User: A tyrosine stands out among the mostly aliphatic side chains of this site on V-type sodium ATP synthase subunit F from Peptoniphilaceae. How does the starting minibinder meet it?

Target: MKSIAISRNYELLVALRMSGFEGIFCKDVHSLKMEFKDILKQNQIGIILLSEDDFQEMREEVFEAKKKKRGPLIVTLPGRGGFKEQDFILKYVKEAVGLKLDR

Starting binder: MSLEELFVKVLKARDEDDYEAVEKLSPELKKYVEENLDKLSFSDRVLIIIMVEAMKDVEEKEKEKNN

Backbone model:
């Protein structure tokens, strides 16, 4: 299983690559959507990383892809402000699983 | 347990749609983040976000079964 980032944000892709996450740079929204569709066809890709800004430009395409039973995991990374805030990641985890932890 | 071990287990749970595994792993991830908050690298944060999204994916599929 491989992950791939797809983004218009070159600086984010550089940071991800330094952390071991390969990515594809897209110049504009049209290229972003086309590359997303191409990646969805590749069976070896199990995780797609998107910036929050890129997700906002293709929300419908992401929603349609998530309807598939066996599609890749589509992950939206928060913007740089979110990564700077030390408590963000803890809030993110608590919000995602908080109701289930009451069991 | 290390973050890498958690990551492997969470992705396996997602690949298997194993809701019980997600229920057991969620508190482990929360504990890890609480205990290591001041030490999390950019890479660690990316891994944690991936794990959270994988858990949410399993939870959403479980809701669909009950609906």
């Amino acid at each position: 299983m491989k992950s791939i980032a797809i983004s218009r944000n070159y600086e984010l892709l550089v940071a991800l690559r330094m952390s071991g996450f390969e990515g594809i740079f897209c110049k504009d929204v049209h290229s972003l959507k086309m590359e997303f569709k191409d990646i969805l066809k590749q069976n070896q890709i199990g995780i797609i990383l998107l910036s929050e800004d890129d997700f906002q430009e293709m929300r419908e395409e992401v929603f349609e892809a998530k309807k598939k039973k066996r599609g890749p995991l589509i992950v939206t990374l928060p913007g740089r402000g979110g990564f700077k805030e030390q408590d963000f990641i803890l809030k993110y985890v608590k919000e995602a699983v908080g109701l289930k932890l009451d069991r | 347990m290390s973050l890498e071990e958690l990551f492997v287990k969470v992705l396996k749970a997602r690949d298997e749609d194993d809701y019980e595994a997600v229920e057991k792993l969620s508190p482990e991830l929360k504990k890890y983040v609480e205990e290591n908050l001041d030490k999390l690298s950019f890479s660690d944060r990316v891994l944690i976000i991936i794990m959270v999204e994988a858990m949410k994916d399993v939870e959403e599929k479980e809701k669909e079964k009950n609906n």

Model: That is target Tyr92, which hydrogen-bonds to Glu53 on the binder's third helix. The same helix lays Phe42, Val46, Ile49 and Ile50 across the neighbouring hydrophobic surface. Every structure and effect on binding described here is computed, not measured.

User: Taking the best design so far as the parent, what does Val22Ala do?

Model: Predicted affinity is about the same. Neither side chain at this second-helix position keeps contact with the target.

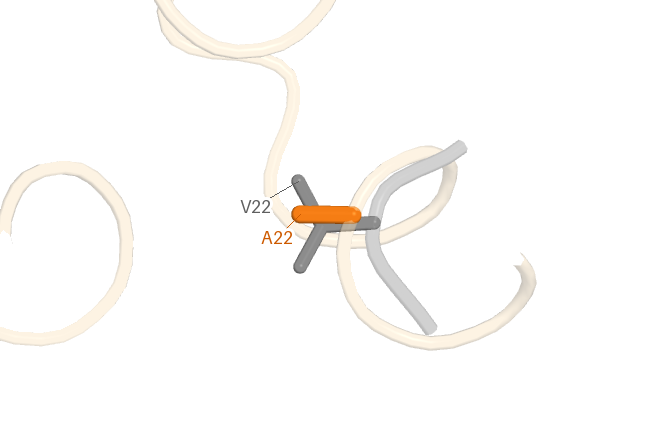
Val22Ala is shown with the old side chain gray and the new one orange; target residues, blue in other close-ups, are too distant to appear. Only one of the repeated predictions is pictured each time, with dashes for its possible hydrogen bonds; a bond that most other predictions lack is treated as absent in the text.

User: And Asp38Gly, in the binder's loop?

Model: The variant matches the parent in silico. Both residues only graze target Gln86, so there appears to be little to lose.

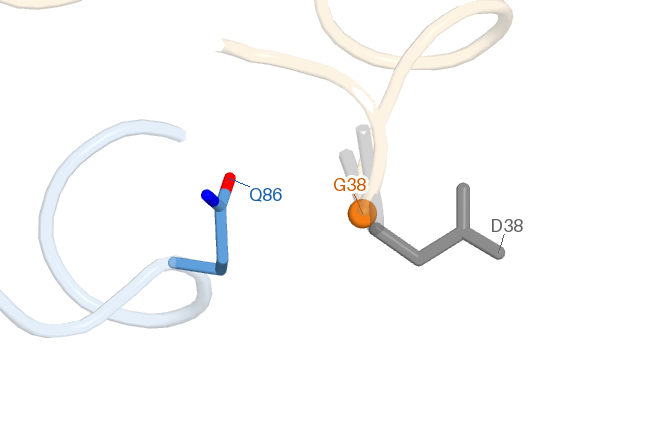
Asp38Gly is shown beside target Gln86.

User: What about Ser43Arg with Lys56Glu, both on the third helix?

Model: The pair is predicted to improve binding, and this variant becomes the parent. Where serine only brushes target Ser19 and Phe21, the longer arginine lies against both and hydrogen-bonds to the Ser19 backbone. Binder position 56 loosens its contact with target Ala96. The new hydrogen bond is a plausible cause, but neither replacement is tested alone.

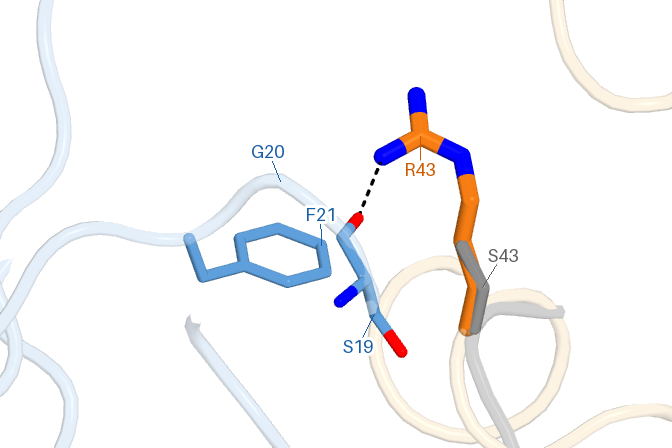
Ser43Arg is shown with target Ser19, Gly20 and Phe21.

User: How does Ile49Val with Ala54Leu fare, on the same helix?

Model: It is a much poorer predicted binder. The shorter valine trades target Leu77 and Ile89 for Phe83 and Tyr92. The leucine presses against target Leu73, while binder Arg14 loses both that residue and its hydrogen bond to the target's Gly71 backbone. Crowding around Leu73 may be responsible, though either replacement could contribute.

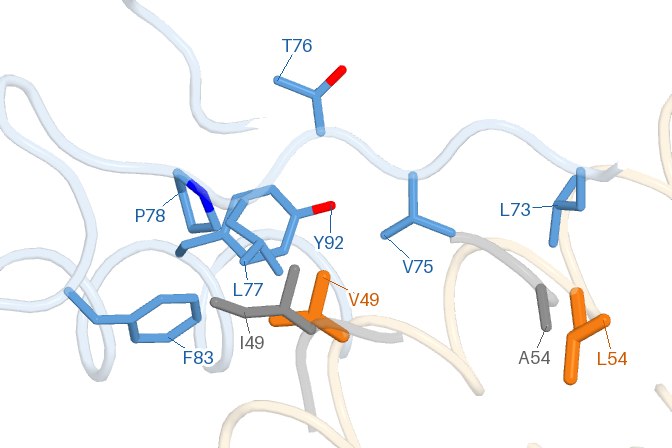
Ile49Val and Ala54Leu are shown with target residues including Leu73, Leu77, Phe83 and Tyr92.

User: What of Ser26Asp with Glu34Tyr, on the second helix?

Model: Modelled binding hardly moves. Binder Asp26 hydrogen-bonds to target Tyr92, and binder Tyr34 reaches target Val93, where the old residues make little contact. Binder Glu53 loses its own bond to Tyr92, however, so gains and losses may cancel.

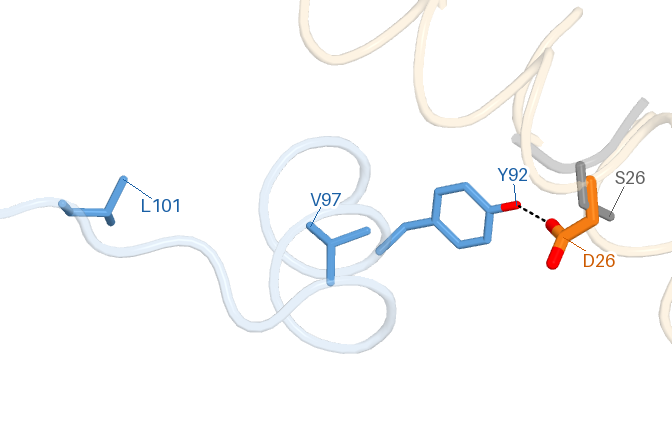
Ser26Asp is shown with target Tyr92, Val97 and Leu101.

User: And Leu37Val in the loop?

Model: It is about as likely to bind, by the model. The side chain's contact shifts from target Leu90 to Gln86, suggesting that this particular leucine pairing is dispensable.

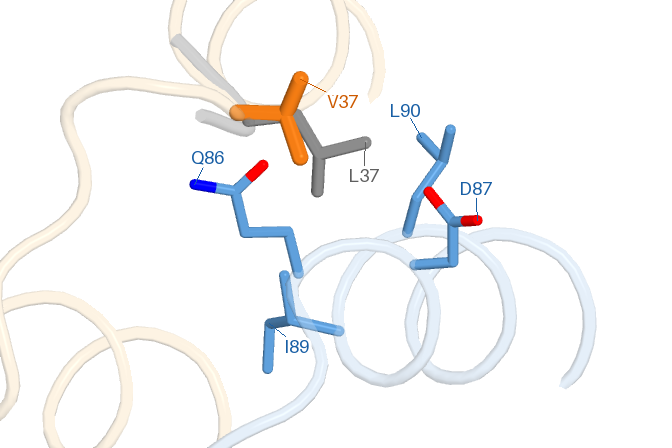
Leu37Val is shown with target Gln86, Asp87, Ile89 and Leu90.

User: What happens with Glu53Asp?

Model: Predicted affinity holds steady. The shorter acid still touches target Val75 and hydrogen-bonds to Tyr92, apparently doing the same job.

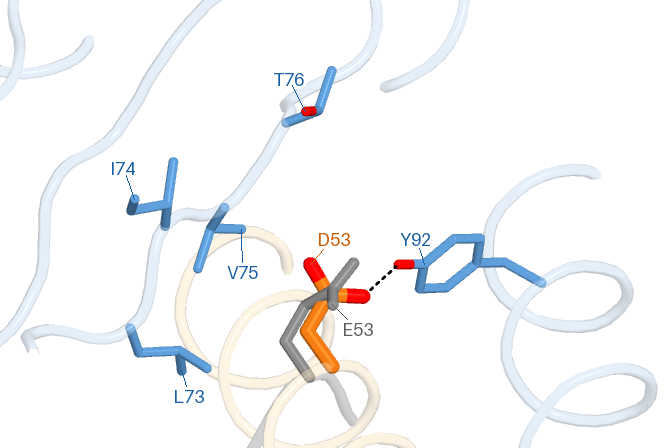
Glu53Asp is shown with target Leu73 through Thr76 and Tyr92.

User: What about Phe42Val, early in the third helix?

Model: The variant performs like the parent in silico. The ring rests on target Ala15 and Leu16, whereas valine meets target Phe83, so one hydrophobic contact may substitute for another.

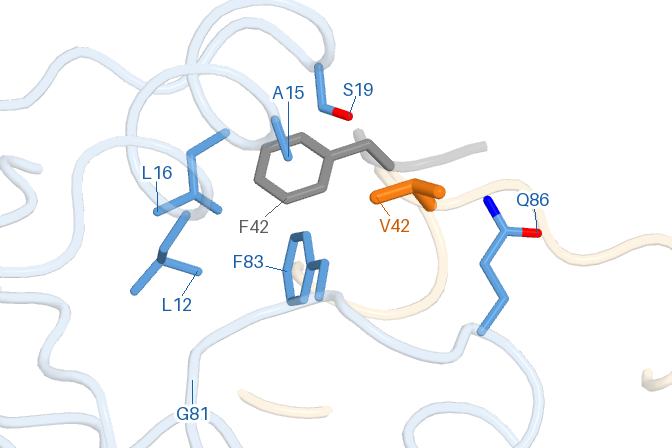
Phe42Val is shown with target residues including Ala15, Leu16 and Phe83.

User: And Glu56Tyr?

Model: It is an equally good predicted binder, so glutamate stays. Tyrosine settles against target Ala96, which glutamate scarcely reaches, but the added contact brings no evident benefit.

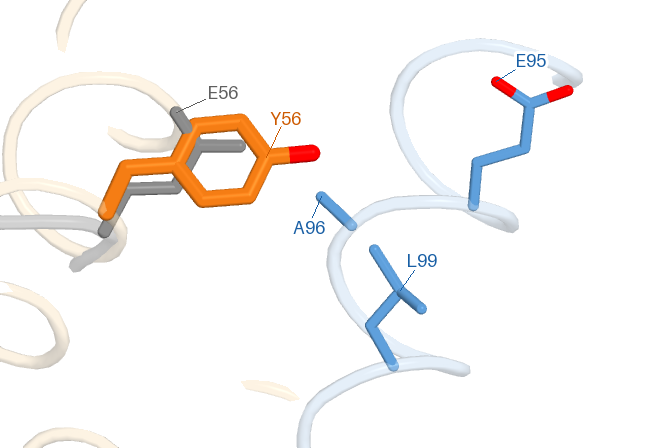
Glu56Tyr is shown with target Glu95, Ala96 and Leu99.

User: What does Ile49Met do?

Model: Computed affinity is essentially unchanged. Flexible methionine keeps isoleucine's contacts with target Leu77, Pro78 and Ile89 and adds Phe83, Phe88 and Tyr92. Binder Ile50 meanwhile loses target Val75, which may offset the wider reach.

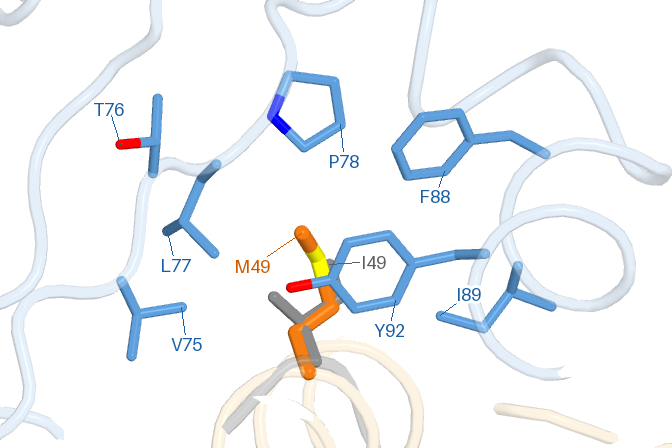
Ile49Met is shown with target residues including Leu77, Pro78, Phe88 and Tyr92.

User: How about Phe42Leu?

Model: The model finds it no more or less likely to bind. Leucine retains target Ala15 and exchanges Leu16 for Ser19, again suggesting that an aromatic ring is optional here.

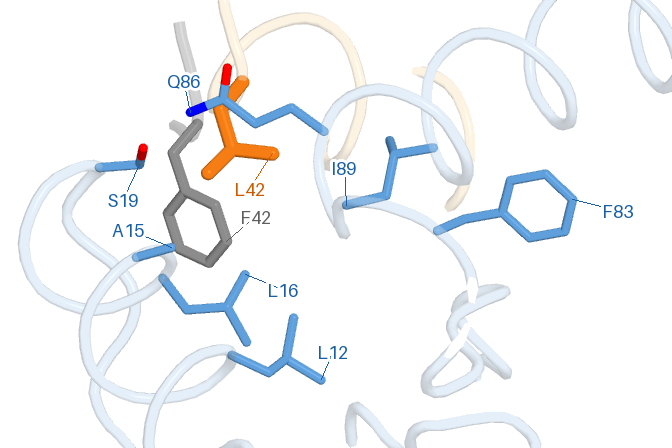
Phe42Leu is shown with target residues including Ala15, Leu16 and Ser19.

User: And Ile48Ala, midway along the third helix?

Model: Predicted binding stays level. Even alanine reaches target Val93, so isoleucine's extra carbons seem to add little.

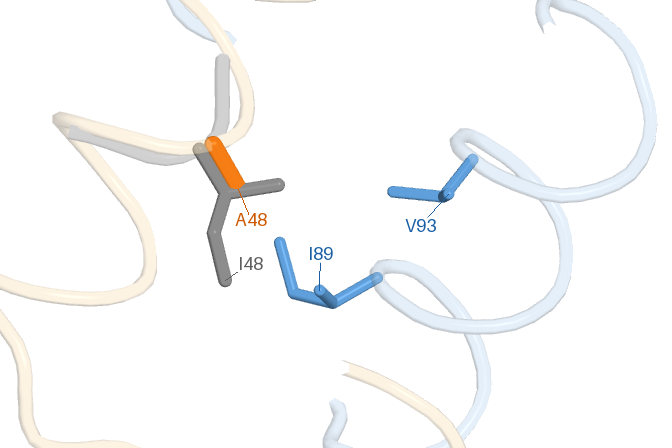
Ile48Ala is shown with target Ile89 and Val93.

User: What comes of Asp38Thr with Phe42Ser?

Model: The variant ties with the parent in silico. Threonine, like aspartate, only skims target Gln86. Serine gives up the ring's contacts with target Ala15 and Leu16 and just brushes Ser19. The contacts don't clearly explain why that loss is tolerated.

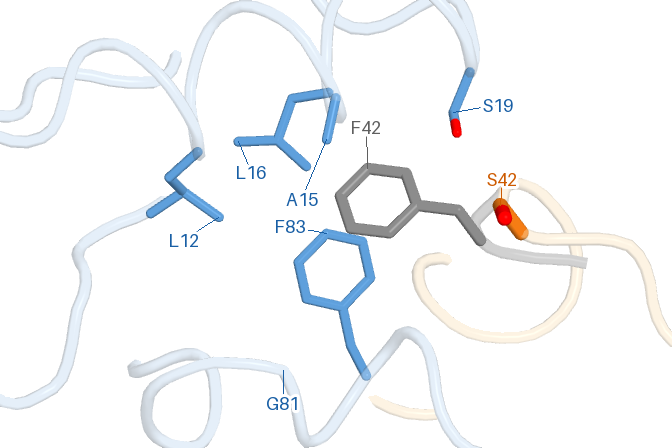
Phe42Ser is shown with target residues including Ala15, Leu16 and Ser19.

User: What about Ile50Trp?

Model: Predicted affinity is far lower. Isoleucine sits against the target's strand residues Ile47, Leu49 and Val75. Tryptophan keeps Ile47 and Val75 but loses Leu49, extending to target Ser3 and Phe21, while binder Leu11 loses target Met1. The broad, rigid ring probably cannot seat itself where the compact side chain fits.

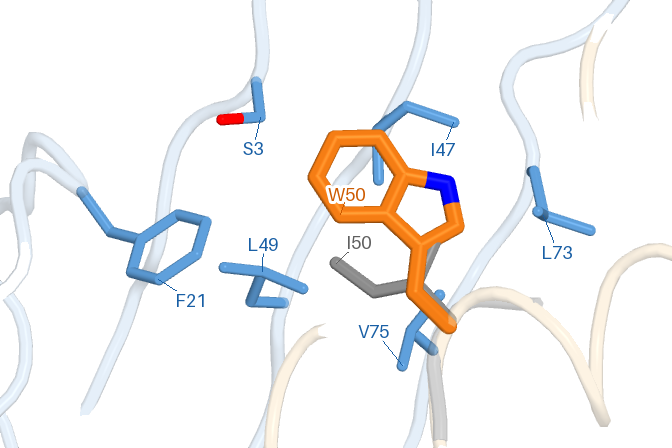
Ile50Trp is shown with target residues including Ser3, Phe21, Ile47, Leu49 and Val75.

User: And Glu53Gln?

Model: This variant outperforms the parent in silico and takes its place. Glutamine preserves the contact with target Val75 and the bond to Tyr92, and adds a hydrogen bond to the target's Thr76 backbone. An amide can donate to a backbone carbonyl, which charged glutamate and aspartate cannot, and that may explain the gain. Nearby, binder Arg14 bonds to the target's Pro72 backbone, and binder Ala54 and Asp57 close in on target Leu73.

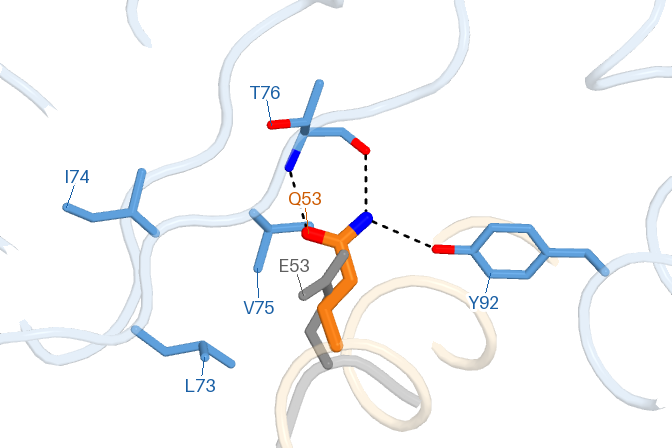
Glu53Gln is shown with target Leu73 through Thr76 and Tyr92.

User: What does Ala54Val do?

Model: It is predicted to impair binding severely. Both residues touch target Leu73, but with valine, binder Asp57 loses that contact, binder Arg14 loses its bond to target Pro72, and binder Arg43 leaves target Phe21. The space seems to fit little more than a methyl group, consistent with the earlier variant containing Ala54Leu.

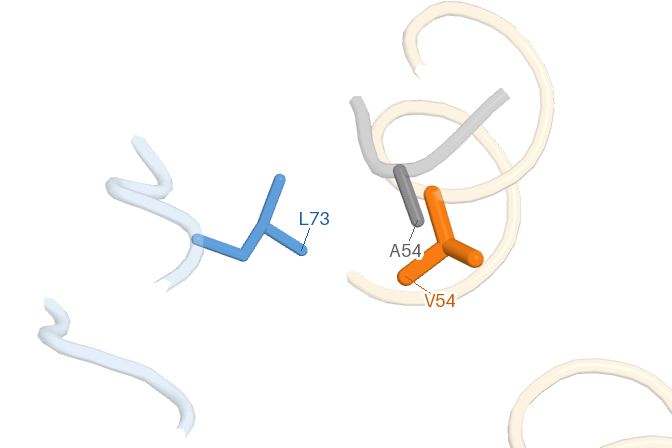
Ala54Val is shown beside target Leu73.

User: How does Arg45Ile fare, on the third helix?

Model: It is a better predicted binder and is carried forward. Arginine lies against target Phe83 and Ile89, whereas isoleucine only lightly touches those residues, Leu90 and Val93. Binder Val33, Leu37 and Val52 gain contacts with target Val97, Lys94 and Ala96 respectively, though others with target Leu77 and Leu90 disappear. Removing a charge beside hydrophobic residues may let the helices settle differently, but isoleucine's own contacts don't explain the gain.

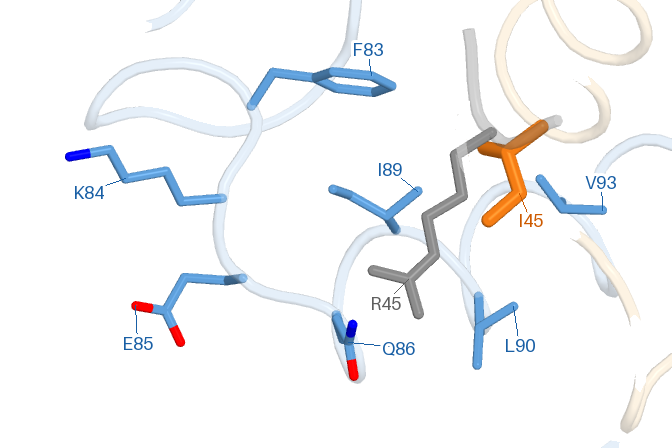
Arg45Ile is shown with target residues including Phe83, Ile89, Leu90 and Val93.

User: Which design is best overall?

Model: The one carrying Ser43Arg, Arg45Ile, Glu53Gln and Lys56Glu, whose predicted affinity is far higher than the starting binder's and whose interface is modelled with confidence.

Its sequence: MSLEELFVKVLKARDEDDYEAVEKLSPELKKYVEENLDKLSFRDIVLIIIMVQAMEDVEEKEKEKNN

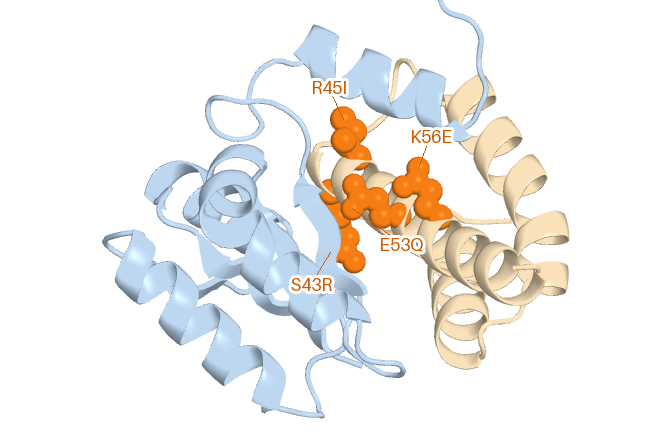
The final complex is shown with the target pale blue, the binder pale orange and side chains differing from the start as orange spheres.

User: So what does this target want from a binder?

Model: The predictions favor a helix that covers the hydrophobic surface with binder Val46, Ile49 and Ile50, flanked by hydrogen bonds to the target's backbone. At binder position 53 they favor glutamine, linking target Thr76 and Tyr92, and at 45 isoleucine over arginine. Binder Arg14 and Arg43 reach the backbone at target Gly71 and Ser19, though the predicted benefit of Arg43 is seen only together with Glu56.

Binder position 49 also accepts methionine, and positions 22, 37, 38, 42 and 48 tolerate smaller residues. What the predictions disfavor is added bulk against the target's strands, so position 50 is best kept a compact aliphatic residue such as isoleucine, and position 54 as small as alanine.